Client: How does a nanobody grip a site where greasy helical side chains lie beside charged loops? The target is DNA-directed RNA polymerase subunit beta from Nocardia, possibly just one domain.

Target sequence: MAMVDDTLGAITMPAELAARVRLHMQRQGIRLGPIISHPRSSRWTWLVRPDIPDDVATFARLFRAQIAVARPGGEIALPSPVRRHRGFRCWSQAPADGYRPSGMVVLTAVDACGGLSRRHRC

Starting nanobody: QVQLQESGGGLVQAGGSLRLSCAASAATFSDITMGWYRQAPGKERAAAAAASPNGFTAAADSVKGRFTISRDNAKNTVYLQMNSLKPEDTAVYYCAALSLTEDPSQYWGQGTQVTVSS

Computed backbone of the complex, before any changes:
């Protein structure tokens, strides 16, 4: 488990959207950082630097897209290096060097993929 | 795990009101975003309203001013007050919960039918 704080945040979204966001970020030359797959719920979680505004407008946009941002004081379950079972959380993108993208950069990519309000090319 | 049970749906004439309730079986209800989605015949499920744990609320443009969401954390319940109902509000209304901490997932109730007759 890892704690959400002023240095570690998380954004969770449906896996289909997440796959499009991943491709978009790669096409833009943006480093992905660590991504966790949750096969049972068909969701992916990006580990990010926590800079997403905590306000009503952001909340409304995230809710419409089925996106959640972990709140300070929360916990994030990380993939276990010792236990690997089908259906268990695993790294879709493994951590390498401590890098984590800005949470706002990830959300901007989501918006470019039409995940926040309207369908668009991505 | 979160279990959700909707109630309060039914048949109502246009211009009328209904109040939907959703009871959640979760020890950490106060940390969970709750909301309502609806699915009209032949359409995809769409967000109608949501309430964050810290009191933010949101509603779709099509229902702003007519639908009000509220939550009672002491009772683990979220409510959707629907006023000035129109035939186009006819849909199955689903309660939804978004939990992040253990296994990020979105939970759904079984849905409650709302039918608005002209």
């Amino acid at each position: 488990m890892a704690m959400v704080d002023d240095t570690l945040g998380a954004i969770t979204m449906p896996a289909e959207l997440a796959a499009r966001v991943r491709l978009h970020m790669q096409r833009q030359g943006i480093r992905l950082g660590p991504i966790i797959s949750h096969p049972r719920s068909s969701r992916w979680t990006w580990l990010v630097r926590p800079d997403i505004p905590d306000d009503v407008a952001t909340f409304a946009r995230l809710f419409r897209a089925q996106i959640a941002v972990a709140r300070p004081g929360g916990e994030i379950a990380l993939p276990s290096p010792v236990r690997r079972h089908r259906g268990f959380r695993c790294w879709s993108q493994a951590p390498a060097d401590g890098y984590r993208p800005s949470g706002m950069v990830v959300l901007t990519a989501v918006d470019a993929c039409g995940g926040l309000s309207r369908r668009h090319r991505c | 795990q979160v279990q959700l049970q909707e109630s309060g749906g039914g048949l109502v004439q246009a211009g009328g009101s209904l109040r939907l309730s959703c009871a959640a079986s979760a020890a950490t209800f106060s940390d969970i975003t709750m909301g309502w989605y609806r699915q009209a015949p032949g359409k995809e499920r769409a967000a109608a309203a949501a309430a964050s744990p810290n009191g933010f609320t949101a509603a779709a443009d099509s229902v702003k001013g007519r639908f009000t969401i509220s939550r009672d954390n002491a009772k683990n319940t979220v409510y959707l007050q629907m006023n000035s109902l129109k035939p186009e509000d006819t849909a199955v209304y689903y309660c939804a919960a978004l939990s992040l901490t253990e296994d990020p997932s979105q939970y759904w109730g079984q849905g409650t039918q709302v039918t608005v007759s002209s």

Consultant: It has to cover the nonpolar surface without stranding polar groups. The binder's CDR1, CDR2 and framework surround target Phe59 and Phe63, while CDR3 reaches the target's Gln66 to Ala70 loop, His38, Ser41 and Arg89. Numbering runs sequentially along each chain, without an antibody scheme. All structures and changes in binding here come from computation, not experiment.

Client: What does T101W do in CDR3?

Consultant: It ranks about the same, so the starting design remains the running best. Binder Thr101 has no consistent partner, and tryptophan only grazes target Glu75. The large ring apparently finds little to bury itself against.

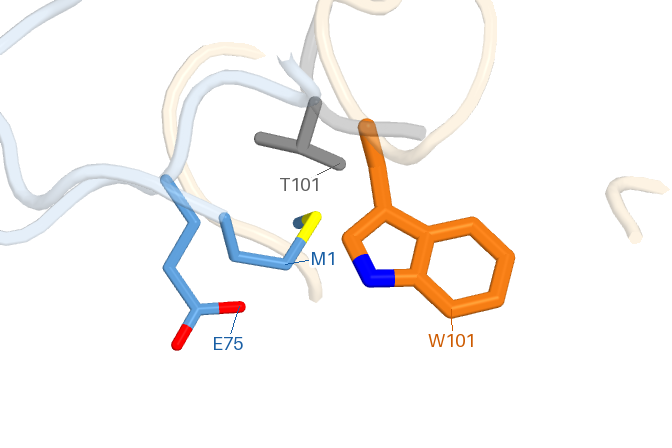
T101W is shown near target Met1 and Glu75, with the old side chain gray, the new one orange and target residues blue, as in all close-ups. Here and below, any dashes link polar atoms that lie close in one sampled model; the text goes by what most predictions agree on, which may be fewer bonds.

Client: And T57L, in CDR2?

Consultant: That ranks better and becomes the running best. Binder Thr57 brushes target Val56 and Phe59, while leucine brushes only Val56, so the contacts don't explain the gain.

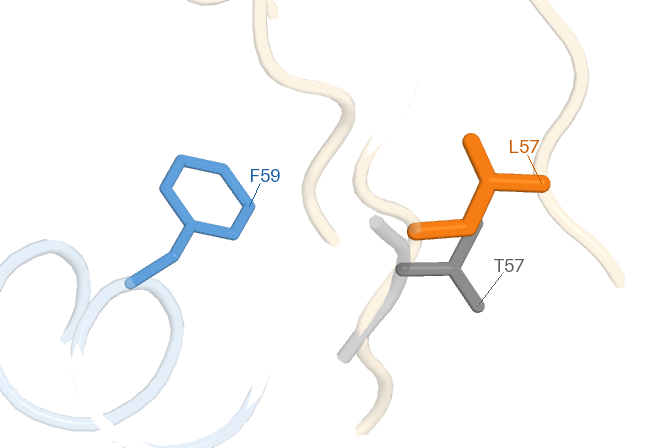
T57L is shown with target Phe59.

Client: What happens with P104G in CDR3?

Consultant: The design ranks worse, and proline stays. Binder Pro104 rests against target Thr12 and His38, with a backbone hydrogen bond to Ser41. Glycine gives up that packing and bonds through its backbone to target Arg43. New hydrogen bonds from binder Asn54 to target Asp54 and from the binder's Asp103 backbone to target Ser41 don't compensate. Proline probably supplies both a packing surface and useful stiffness.

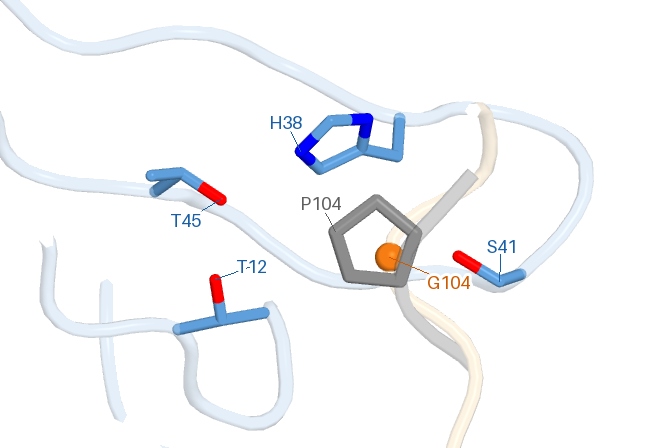
P104G is shown with target Thr12, His38, Ser41 and Thr45.

Client: How does L98I fare, earlier in that loop?

Consultant: The ranking hardly moves, and leucine is kept. Binder Leu98 lies against target Ala68, whereas isoleucine, branched nearer the backbone, meets Phe63 and Gln66. Binder Gln106 also gains a hydrogen bond to target Arg43. It looks like an even trade between similar hydrophobic shapes.

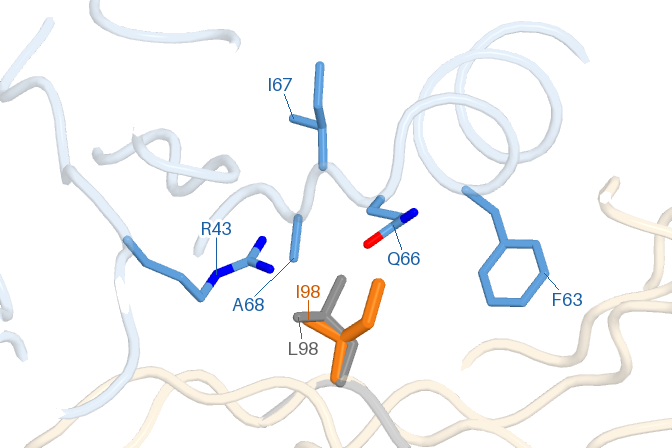
L98I is shown with target Arg43, Phe63, Gln66, Ile67 and Ala68.

Client: Suppose the round tests S105R, also in CDR3.

Consultant: It ranks worse and is dropped. Serine and arginine both merely skim target Ser41 and Arg43, and binder Thr33 loses its packing on target Phe63. A positive charge near target Arg43 may be unwelcome, though that is an inference.

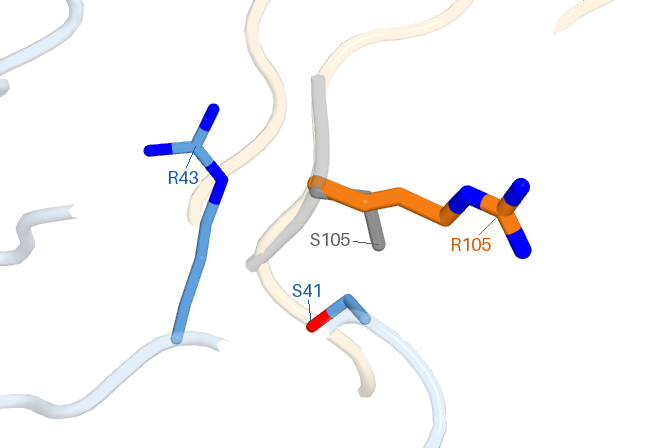
S105R is shown with target Ser41 and Arg43.

Client: What about L57T+E102Y, across CDR2 and CDR3?

Consultant: The pair ranks worse, so neither is kept. Binder Thr57 returns to its faint contact with target Val56 and Phe59. Binder Glu102 has a backbone hydrogen bond to target Arg89, while tyrosine only grazes Ala77 and Arg89. Binder Pro53 gains packing on target Arg71. Undoing the earlier leucine gain could account for the decline, so tyrosine can't be blamed separately.

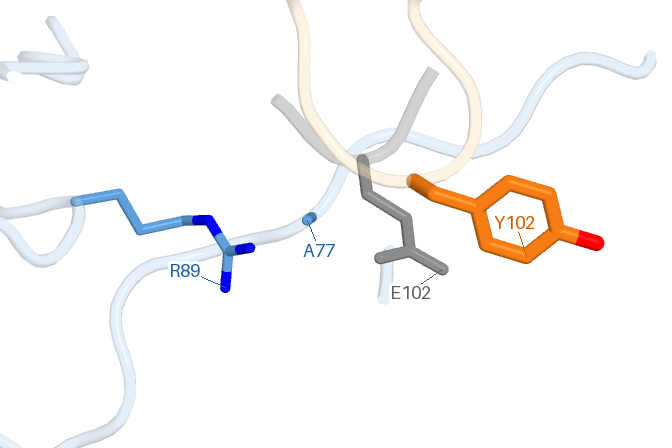
E102Y is shown with target Ala77 and Arg89.

Client: And larger rings in those loops, with F56W+L100F?

Consultant: They come out about level, leaving the running best unchanged. Binder Trp56 keeps phenylalanine's contacts with target Asp54, Asp55, Val56 and Phe59 and adds a hydrogen bond to Asp54. Binder Phe100 keeps leucine's contacts with target Thr12, Ala68, Val69 and Ala70 and extends to Ala10 and Thr45. Binder Leu98 also reaches target Ile67. Broader contact brings no net predicted benefit, although one mutation could be masking the other.

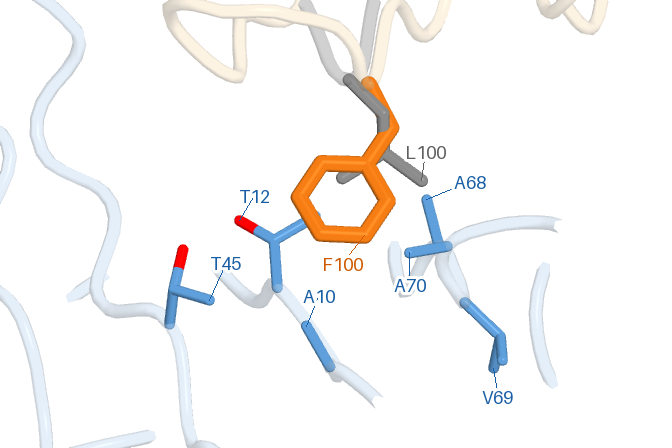
L100F is shown with target Ala10, Thr12, Thr45, Ala68, Val69 and Ala70.

Client: How is S52T received in CDR2?

Consultant: It ranks far worse, and serine stays. Binder Ser52 sits against target Phe59. With threonine, the prediction yields no reliable arrangement of the complex, so its contacts can't be read. Possibly the space is too tight for even an extra methyl group.

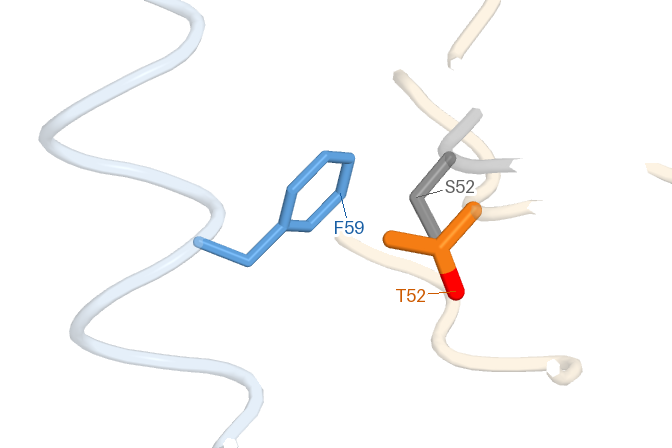
S52T is shown with target Phe59.

Client: What does F56L do, further along CDR2?

Consultant: It makes little difference, and phenylalanine remains. Leucine still lies against target Asp54, Asp55 and Phe59 but loses Val56, while binder Asn54 gains hydrogen bonds to target Asp54 and Arg71. An aromatic ring seems optional here.

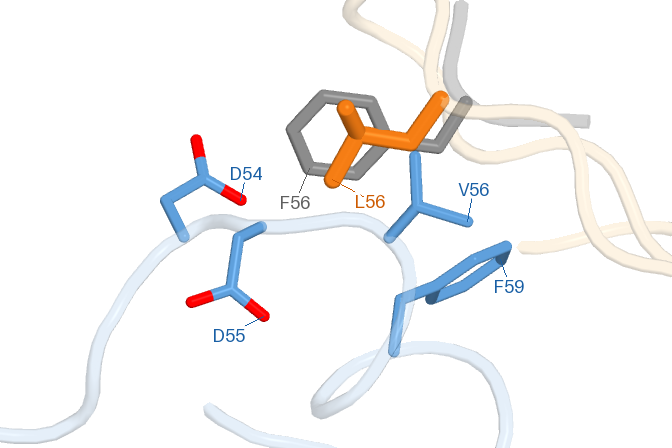
F56L is shown with target Asp54, Asp55, Val56 and Phe59.

Client: What comes of T33N in CDR1?

Consultant: This ranks better and joins Leu57 in the running best. Asparagine packs against target Phe59 and Phe63, just as threonine does. Elsewhere, binder Leu98 gains target Ile67, and binder Ala58 loses target Phe59. The flat amide may fit the rings more comfortably, but the contacts leave the cause open.

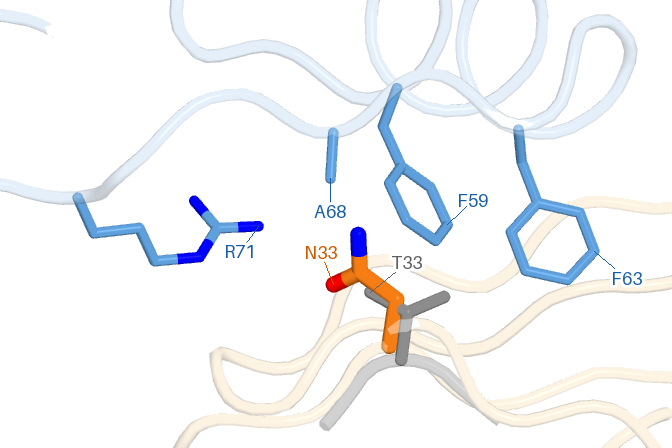
T33N is shown with target Phe59, Phe63, Ala68 and Arg71.

Client: How about the CDR2 pair F56T+L57I?

Consultant: Together they rank worse and are set aside. Binder Thr56 hydrogen-bonds to target Asp54 and keeps Val56 and Phe59, but lacks phenylalanine's packing on Asp54 and Asp55. Binder Ile57 lightly touches target Val56 and Phe59, where leucine touches only Val56. The design declines despite a new salt bridge from binder Asp31 to target Arg71 and renewed packing of binder Ala58 on target Phe59. Less coverage at 56 or the loss of leucine at 57 could be responsible.

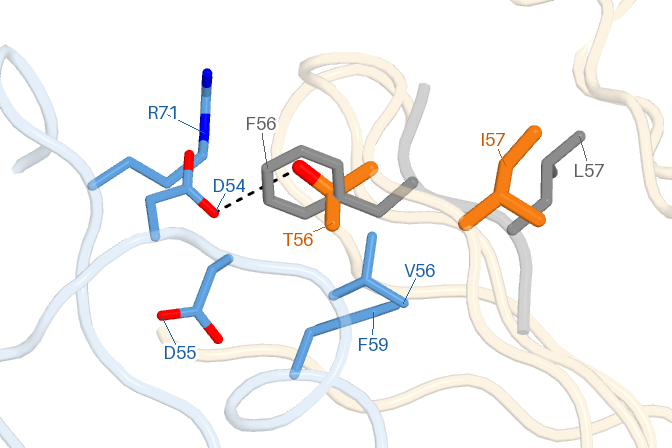
F56T+L57I is shown with target Asp54, Asp55, Val56, Phe59 and Arg71.

Client: And S52Q, in the same loop?

Consultant: The result ranks far worse, so serine is retained. In place of binder Ser52's contact with target Phe59, there is no trustworthy bound structure to inspect. Both a branched and a longer replacement now fare badly, which suggests a size limit without demonstrating a clash.

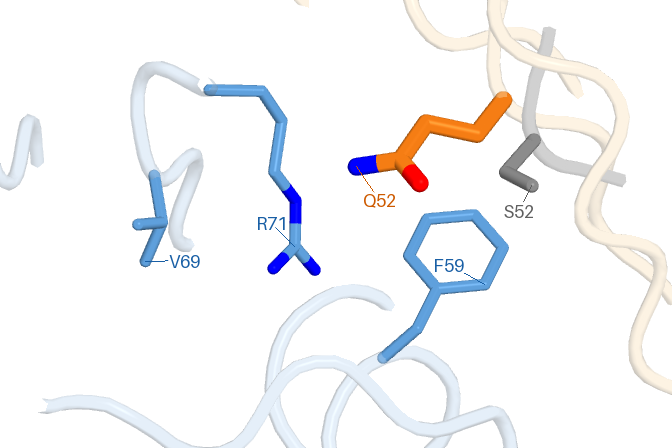
S52Q is shown with target Phe59, Val69 and Arg71.

Client: Does F56L behave differently with binder Asn33 present?

Consultant: Again it roughly ties, and phenylalanine stays. This time leucine keeps the ring's partners, target Asp54, Asp55, Val56 and Phe59. Binder Pro53 gains packing on target Arg71 and binder Asn54 a hydrogen bond to target Asp54, while binder Leu100 loses target Val69. A sizeable hydrophobic group appears sufficient at 56.

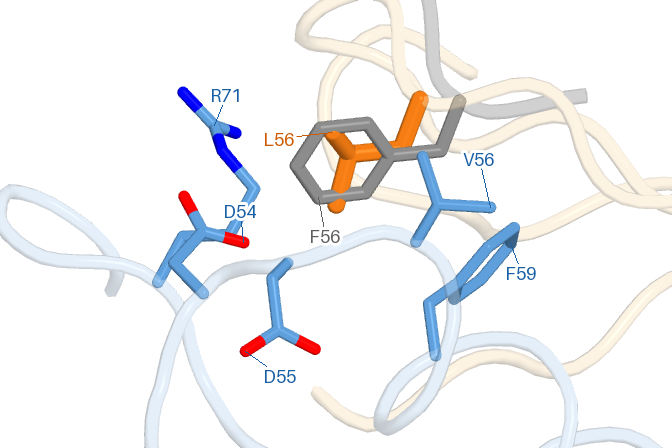
F56L is shown with target Asp54, Asp55, Val56, Phe59 and Arg71.

Client: What does P104N do to CDR3?

Consultant: It ranks worse, and proline holds its place. Asparagine only skims target Arg40 and Ser41, without proline's packing on His38 or backbone bond to Ser41. The changes spread: binder Asn33, Leu98 and Leu100 lose target Phe63, Ile67 and Ala68, respectively. In exchange, binder Ala58 meets target Phe59, binder Thr101 meets target Met1, and binder Leu100 forms a backbone hydrogen bond with target Ala77. As with glycine, removing the ring plausibly unsettles the loop.

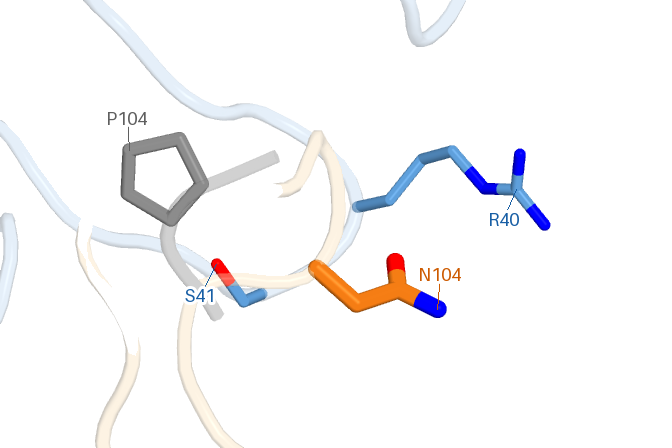
P104N is shown with target Arg40 and Ser41, with the old binder overlaid on the new pose.

Client: And L98I on the present running best?

Consultant: The ranking is essentially unchanged, so leucine remains. Binder Leu98 now touches target Gln66, Ile67 and Ala68, whereas isoleucine touches Phe63 and Gln66. Binder Asp103 gains a salt bridge to target Arg89, without a net predicted advantage. Either isomer seems to suit this largely nonpolar patch.

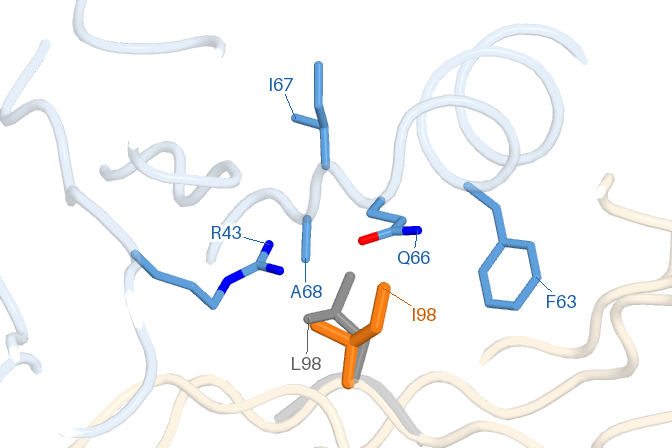
L98I is shown with target Arg43, Phe63, Gln66, Ile67 and Ala68.

Client: How does Q106L fare, toward the end of CDR3?

Consultant: Leucine ranks better and is carried forward. Both side chains lie against target Gln66, and with leucine present, binder Leu98 also reaches target Phe63. A nonpolar group may cover the carbon portion of Gln66 without the cost of pulling an amide out of water.

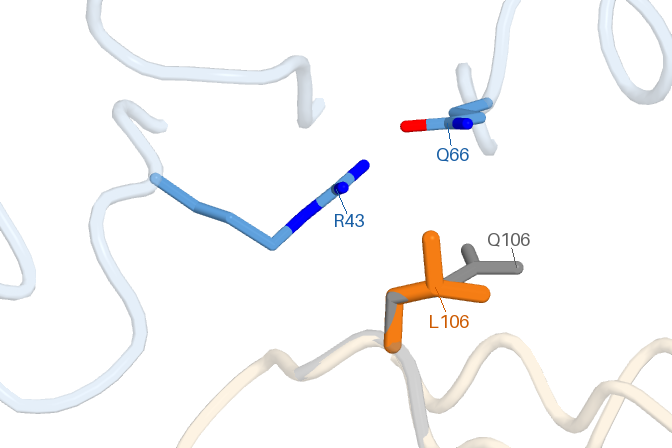
Q106L is shown with target Arg43 and Gln66.

Client: What about L100T+E102P, in the middle of that loop?

Consultant: The combination ranks better and becomes the running best. Binder Thr100 keeps leucine's contacts with target Thr12, Ala68 and Ala70 but loses Val69. Binder Pro102 exchanges glutamate's backbone hydrogen bond to target Arg89 for one with the backbone of Ala77. Binder Thr101 now settles against target Gly74 and Glu75, and binder Asp103 hydrogen-bonds to target His38. The loop may be better shaped to follow this strand, but neither mutation is tested alone, so the credit goes to the pair.

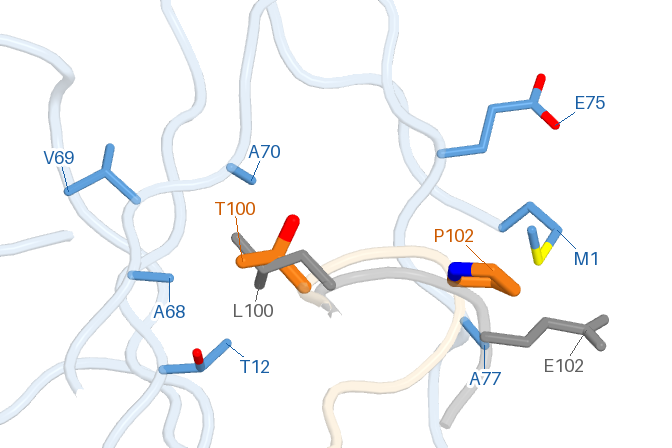
L100T+E102P is shown with target Met1, Thr12, Ala68, Val69, Ala70, Glu75 and Ala77.

Client: Which design is best overall?

Consultant: The one carrying T33N+T57L+L100T+E102P+Q106L. It ranks far better than the start, and its interface is predicted with confidence, though real binding is unknown.

Final nanobody: QVQLQESGGGLVQAGGSLRLSCAASAATFSDINMGWYRQAPGKERAAAAAASPNGFLAAADSVKGRFTISRDNAKNTVYLQMNSLKPEDTAVYYCAALSTTPDPSLYWGQGTQVTVSS

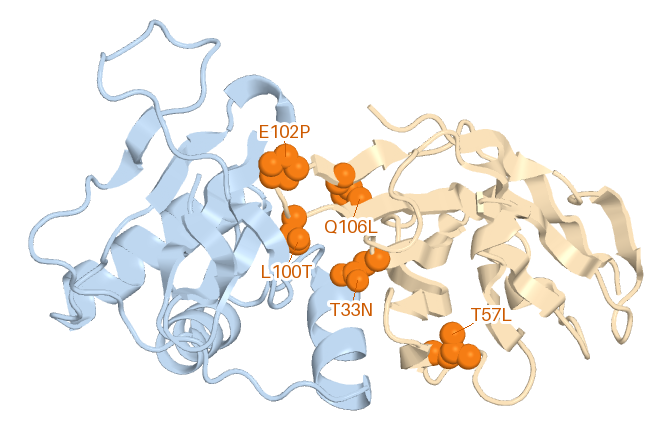
The final complex is shown with the target pale blue, the binder pale orange and side chains that differ from the start as orange spheres.

Client: So what does this target want from a binder?

Consultant: The predictions favor compact side chains around target Phe59 and Phe63: binder Asn33, Ala47, Ala50 and especially Ser52. Beside them, binder Tyr37 packs on target Phe63 and hydrogen-bonds to its backbone. They favor a sizeable hydrophobic residue at binder position 56, covering target Asp54 to Phe59, and leucine at 57, for reasons the contacts don't reveal.

In CDR3, they favor leucine or isoleucine at 98 and leucine at 106, near target Gln66. Binder Thr100 and Pro102 work as a pair, with the loop following target Gly74 to Ala77. Binder Asp103 offers an acidic partner for target His38 and Arg89, and binder Pro104 holds against target His38 and Ser41.

The predictions argue against enlarging binder Ser52, replacing Pro104 or putting arginine at 105, and they give no reward for the bulkier rings tried at 56, 100 and 101. They seem to favor close fit and loop shape over simply adding contacts.